Reshaping a helical minibinder against a Micromonosporaceae carrier domain

The surface covered by the binder was a largely helical face of a carrier domain-containing protein from Micromonosporaceae, where aliphatic and aromatic side chains lay beside a partly acidic loop. The 82-residue minibinder rested two helices on this face. All structures and binding outcomes described here were predicted by computation, and none was measured.

Target sequence: MLPPVDDARQELEHHLIELWTAKLGKSPIGRQDNFFELGGDSLVAADVLMDIYLELHHEVDAWVLFMHPTVAELADAILDDAQNRPGE

Starting binder sequence: QQRKSNNNNSKLTKRERKRLIRYLIRMAARMARNIMKMADKAKKSGSEDDEELEEMLEAFIELGAALLRRIEEAMEEMEEEQ

The predicted pose of the binder on its target:
């Protein structure tokens, strides 16, 4: 039983906010806040991408984070990639 | 042997670390291709003064260096845990 896309996106956004909060040391973080404007740099970005893979089980290309730097944009890009997989 | 002193957060099994290393290497390879494409496009279009493109290119290169450092660290940790 897969959750509706809207619920999956909200859950993903929540996890992304937790990750960014831990890596950036800032709170609160909103879904429209830009990772790089919050003080994220390339070192932190590498850690975030690793943790998204390890903890959330999504393979996110580095380019995606640069092109979609807010929590909302990143979550949408991740879910759009998952929906474009064959037969899914 | 020990699975990274039983810490579950950022500690990985040997198998998980190998998968992470492979993933990071693939990402770095794609980043290198993207960096070369961005640099080539900037030369062809005469947009060398495009601050946005130059900033993105520099940030992307720094991310690649950071990923390489993470790869080295993961390989060193794997050797120490054996």
């Amino acid at each position: 039983m897969l959750p509706p896309v809207d619920d999956a996106r909200q859950e993903l956004e929540h996890h992304l906010i937790e990750l960014w909060t831990a890596k950036l040391g800032k709170s609160p973080i909103g879904r429209q806040d830009n990772f790089f404007e919050l003080g994220g740099d390339s070192l932190v970005a590498a850690d975030v991408l690793m943790d998204i893979y390890l903890e959330l089980h999504h393979e996110v290309d580095a380019w995606v984070l640069f092109m979609h730097p807010t929590v909302a944009e990143l979550a949408d890009a991740i879910l759009d990639d998952a929906q474009n997989r064959p037969g899914e | 042997q020990q699975r990274k002193s039983n810490n579950n957060n950022s500690k990985l099994t040997k198998r998980e670390r190998k998968r992470l290393i492979r993933y990071l290497i693939r990402m770095a390879a794609r980043m290198a291709r993207n960096i070369m494409k961005m640099a080539d496009k900037a030369k062809k279009s005469g947009s060398e003064d495009d601050e946005e493109l130059e900033e993105m290119l520099e940030a992307f290169i720094e991310l690649g260096a950071a990923l390489l450092r993470r790869i080295e660290e993961a390989m060193e940790e794997m050797e120490e845990e054996q």

Initially, the binder's first helix ran past target Y53 and the E59–D61 loop toward W63, while its second crossed target F66, S42, L43 and D47. Each round introduced substitutions into the parent sequence, the best design up to that point, and was judged against it.

Round 1 paired L20R with R70W and was computed to be strongly unfavorable. Binder L20 had packed against target M50, Y53 and L54, and binder R70 had formed a salt bridge with D47. The variant had no reliable pose. Adding charge to a hydrophobic patch and removing an ion pair were both plausible causes.

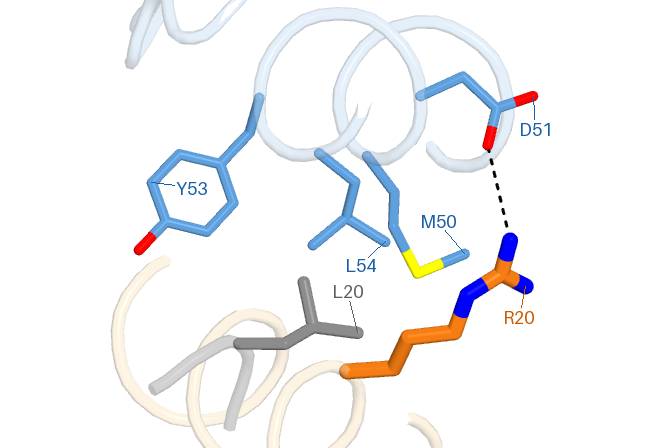
L20R beside target M50, D51, Y53 and L54, with the old side chain gray, the new one orange and target residues blue. These views use one predicted model apiece and draw its polar contacts as dashes; some don't hold up in repeat predictions, and the text doesn't count them.

In round 2, M27Y and M56D were also computed to be strongly unfavorable. The methionines had rested on target L49 and A62, and on W63, respectively. No convincing complex emerged, perhaps because tyrosine was too bulky or aspartate suited the aromatic surface poorly.

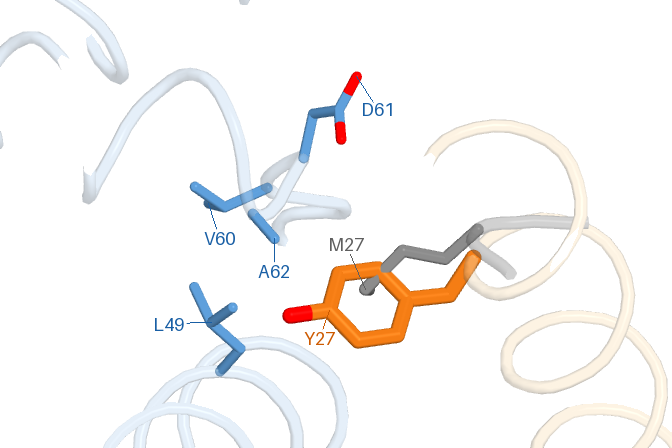
M27Y with target L49, V60, D61 and A62.

E55F, in round 3, was computed to be neutral. Neither side chain at this second-helix position touched the target steadily, so the ring apparently had nothing to pack against. Binder N34 gained contact with target W63, but the parent sequence was kept.

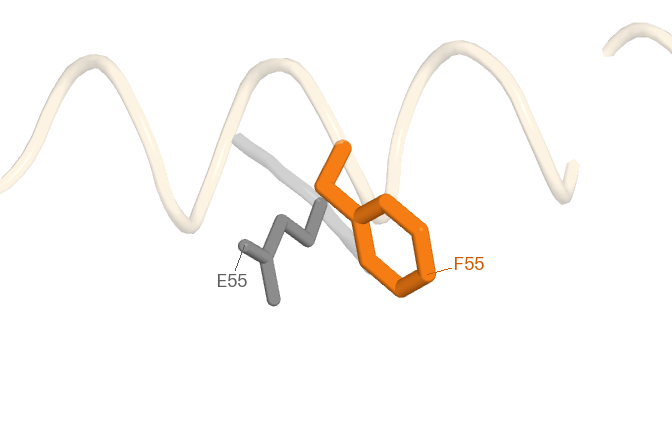
E55F, with no target residue near enough to be drawn.

Round 4 combined M27N, A59G and E79A, a set computed to be favorable. Where methionine had only packed, binder N27 hydrogen-bonded to the backbone of target V60 and A62, suggesting that a short amide suited this loop edge. Binder G59 only grazed target S42 and F66, giving up alanine's packing and backbone hydrogen bond, and position 79 remained out of steady contact. Binder M56 shifted from target W63 to M67, while binder M31 and N34 met W63. Credit could not be divided, and all three substitutions entered the parent sequence.

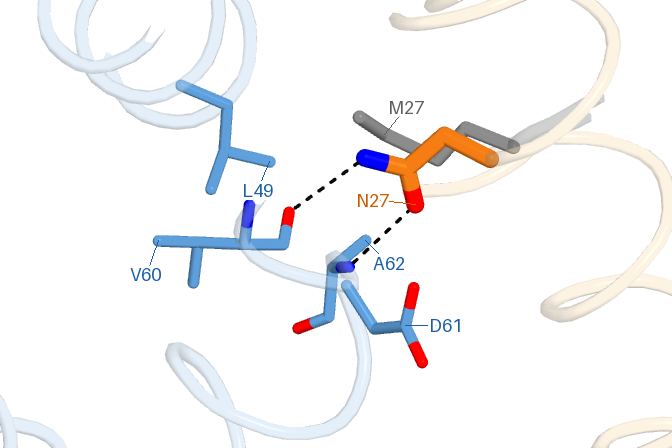
M27N with target L49, V60, D61 and A62.

For L63K, A66W and L67I in round 5, the result was computed to be strongly unfavorable. The original second-helix residues had fitted against target S42, L43, A45, A46 and A62, and the variant could not be placed with confidence. A buried lysine or an oversized tryptophan might have disrupted this close fit.

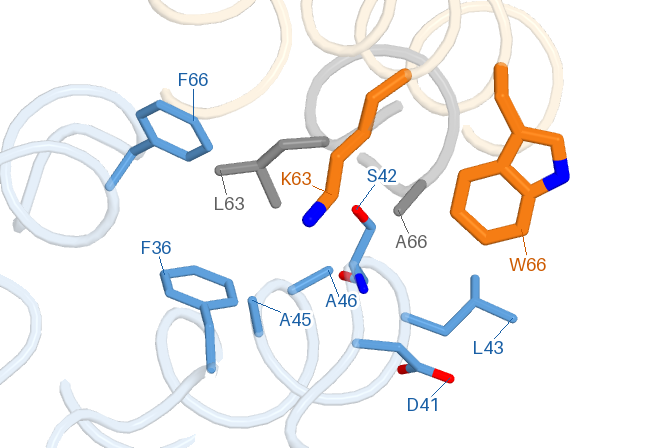
L63K and A66W, laid onto the earlier design's pose, near target S42, L43, A45, A46 and F66.

Round 6 tested Y23M alone, which was computed to be favorable and was carried forward. Methionine kept the packing on target Y53 and E59 but lacked tyrosine's hydrogen bond to the V60 backbone. Binder R30 gained a salt bridge with target E59, and binder R69 reached L43, although binder N27 packed less on A62. The slimmer, flexible side chain may have let its neighbors settle more comfortably.

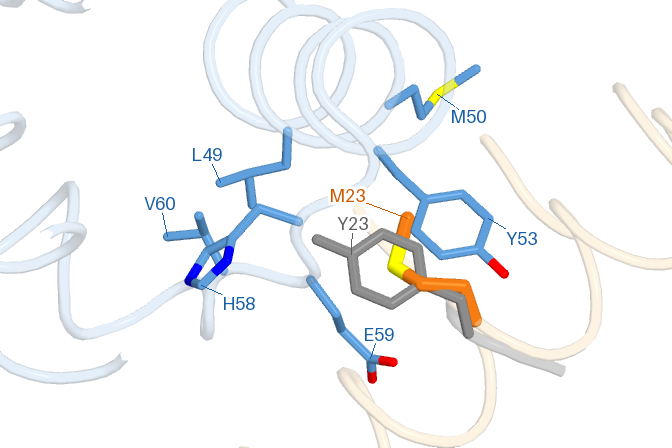
Y23M with target L49, M50, Y53, E59 and V60.

The round 7 substitutions, R26K, N27Q and M56I, were computed to be strongly unfavorable. Each preserved its main contacts: binder K26 paired with target E59, I56 packed on target M67, and Q27 kept the backbone hydrogen bonds while adding one to target D61. However, binder R30 lost its bridge to E59 and its packing on D61. Disturbance of this neighbor may have mattered, though the contacts hardly explained so large a penalty.

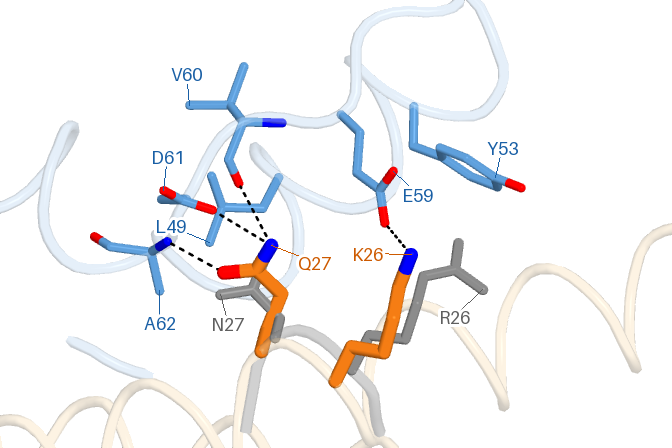
N27Q and R26K with target Y53, E59, V60, D61 and A62.

Round 8 brought N34R and L63V, together computed to be neutral and not retained. Arginine packed on target W63, which asparagine had only brushed, while valine drew back from target S42 and A62. A gain may have offset a loss, or both may have mattered little.

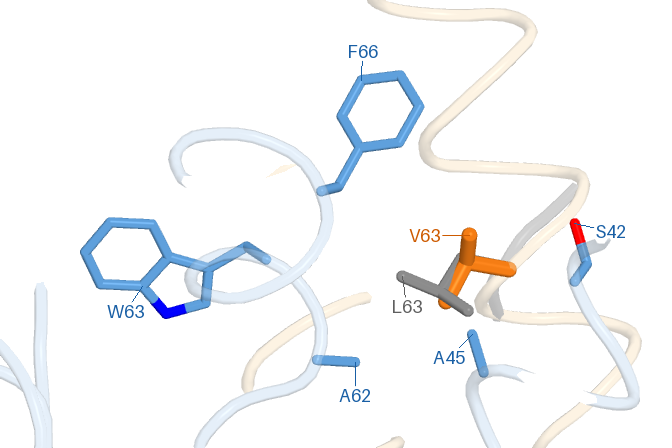
L63V with target S42, A45, A62, W63 and F66.

In round 9, E58S with E62A was likewise computed to be neutral, leaving the parent sequence unchanged. Binder position 58 had no steady contact in either form, and position 62 only skimmed target S42. These glutamates appeared to be peripheral.

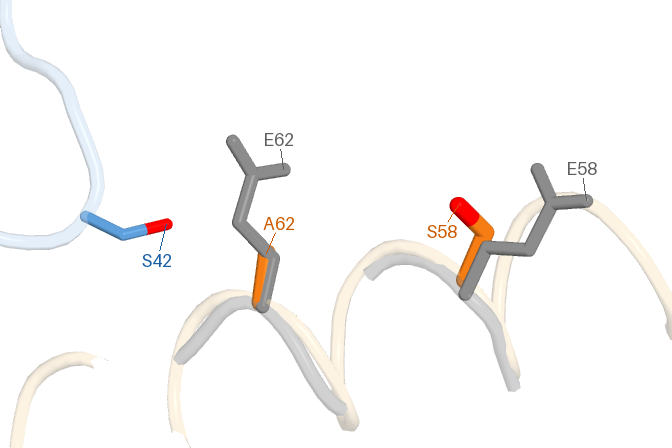
E62A and E58S with target S42.

R19L, R30N and L67V made up round 10 and were computed to be unfavorable. Binder R30 had bridged to target E59 and D61, whereas the short, uncharged asparagine scarcely reached D61. Positions 19 and 67 touched the target only lightly before and after. The lost salt bridges were the likeliest cause, although binder M31 also left target W63, and binder F60 exchanged target M67 for A62.

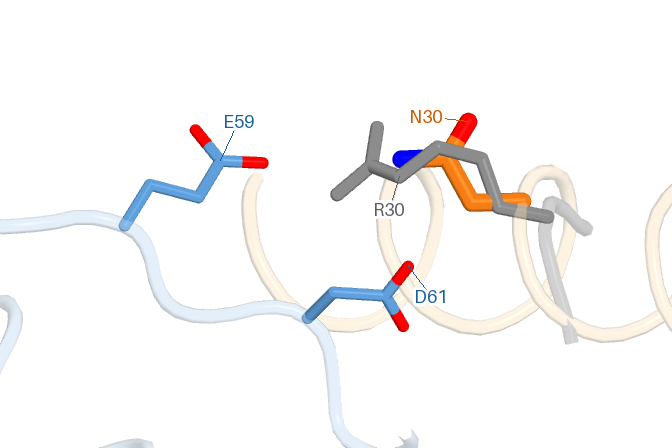
R30N with target E59 and D61.

On its own, R70N in round 11 was computed to be strongly unfavorable. Asparagine still touched target M50 and hydrogen-bonded to D47, but the salt bridge and the packing on L43 were gone. The site seemed to need arginine's combination of positive charge and a long stem lying across hydrophobic residues.

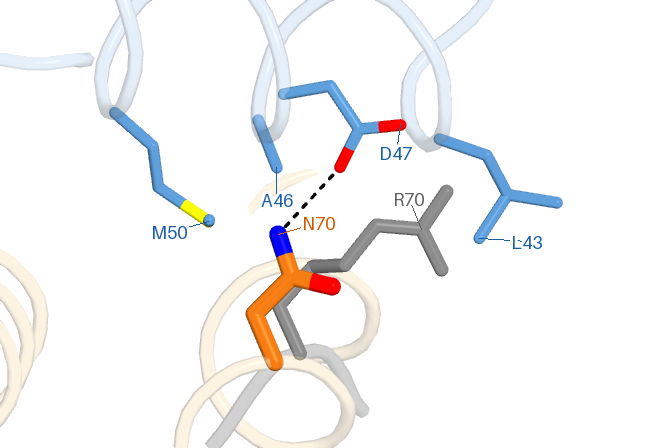
R70N with target L43, A46, D47 and M50.

Round 12, with M23E and R26N, was computed to be strongly unfavorable. Both original residues had engaged target E59, the methionine by packing and the arginine through a salt bridge. No dependable pose remained. Adding an acid while removing a base probably made this part of the binder repel the acidic loop.

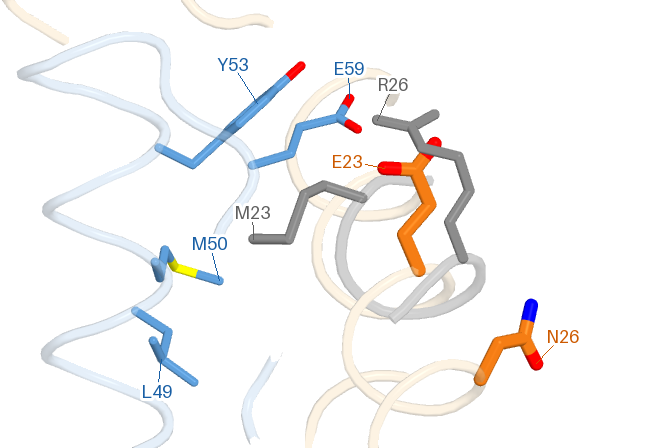
M23E and R26N with target L49, M50, Y53 and E59.

In round 13, R26W plus L67Q was computed to be strongly unfavorable as well, and the binder's placement was uncertain. Tryptophan could not reproduce the ion pair with target E59, and glutamine put a polar group where leucine had lightly touched target A46, L49 and A62. Either could have been responsible.

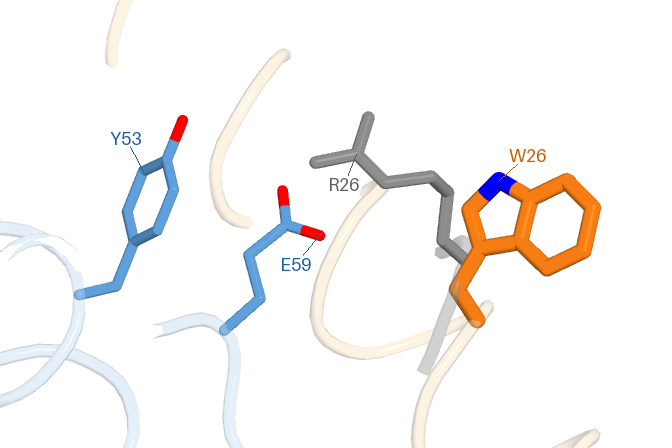
R26W with target Y53 and E59.

The single substitution of round 14, A66Q, was computed to be unfavorable. Glutamine packed on target S42 and L43 as alanine had, but binder R69 and R70 lost their packing on L43, and binder L24 left target M50. New contacts, including a hydrogen bond from R70 to the L43 backbone, did not compensate. The larger residue probably shifted the helix.

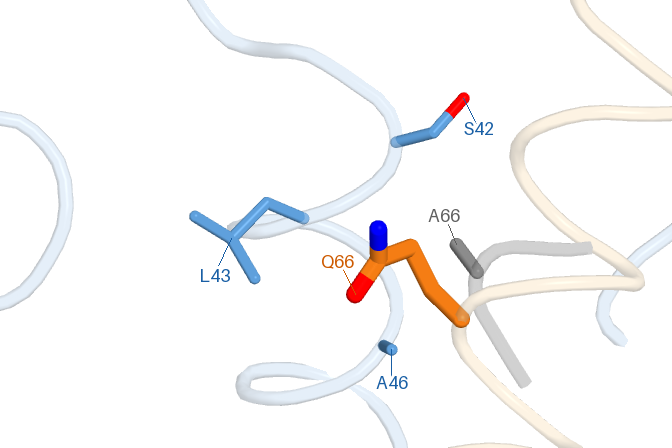
A66Q with target S42, L43 and A46.

Round 15 tried A66I at the same position, and this was computed to be strongly unfavorable. Contact with target S42 and L43 again persisted, yet binder L24, M31 and R69 parted from target M50, W63 and L43, respectively. Since polar and nonpolar replacements both cost something, size seemed the constraint, with isoleucine's branching near the backbone perhaps especially awkward.

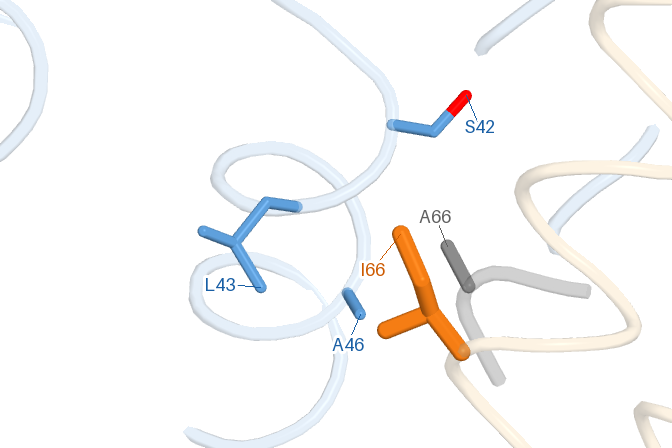
A66I with target S42, L43 and A46.

E62Q, L67S and R70I, in round 16, were computed to be strongly unfavorable. No credible pose was found. Positions 62 and 67 had made only light contacts, whereas isoleucine removed the bridge from binder R70 to target D47. Round 11 suggested that losing this arginine could have sufficed, though serine may have added to the cost.

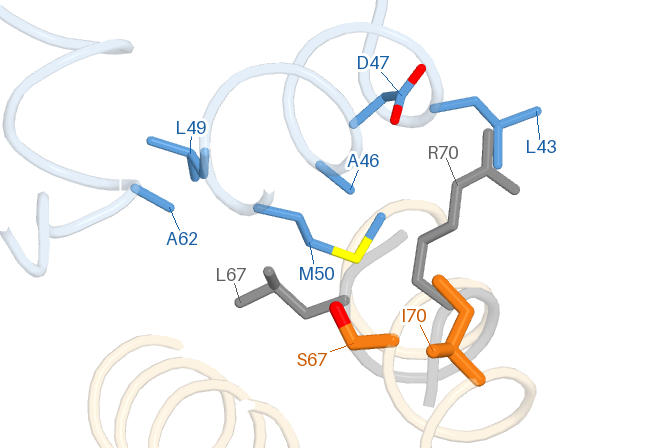
R70I and L67S with target L43, A46, D47, L49, M50 and A62.

Round 17 joined M31Q to N34A, and the pair was computed to be favorable. Glutamine gave up methionine's packing on target A62, but stayed against W63 and hydrogen-bonded to its backbone. Alanine packed on W63, which asparagine had barely reached, and binder L63 gained contact with target F66. The pair plausibly fitted more closely around the tryptophan, though neither was tested alone. Both were kept.

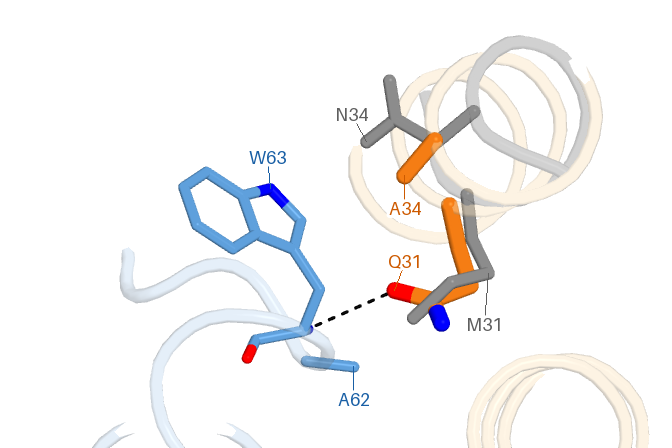
M31Q and N34A with target A62 and W63.

This variant was the best design overall. Carrying Y23M, M27N, M31Q, N34A, A59G and E79A, it was computed to be far more favorable than the starting binder, with a confidently predicted interface.

Final binder sequence: QQRKSNNNNSKLTKRERKRLIRMLIRNAARQARAIMKMADKAKKSGSEDDEELEEMLEGFIELGAALLRRIEEAMEEMAEEQ

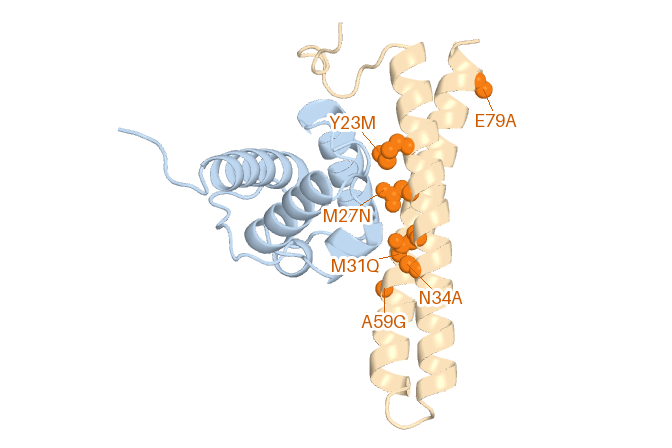
The final complex, with the target pale blue, the binder pale orange and side chains that differ from the start shown as orange spheres.

Overall, the predictions favored hydrophobic packing anchored by well-placed polar groups. Binder L12, L20, M23 and L24 covered the target patch of M50, Y53 and L54, with methionine preferred to tyrosine at 23. Binder A34, M56, F60 and L63 covered the region of target W63, F66 and M67. Arginines at binder positions 26 and 30 met the acidic E59–D61 loop, while amides at 27 and 31 bonded to the backbone of target V60, A62 and W63, although support for these choices came from combined substitutions. The clearest single-position preferences were arginine at 70, reaching target D47, and a small alanine at 66, against target S42 and L43. The predictions argued against enlarging that alanine or giving up the salt bridges and, less directly, against placing an acid near target E59 or charges on the hydrophobic patches. Changes at binder positions 55, 58 and 62 offered no computed benefit.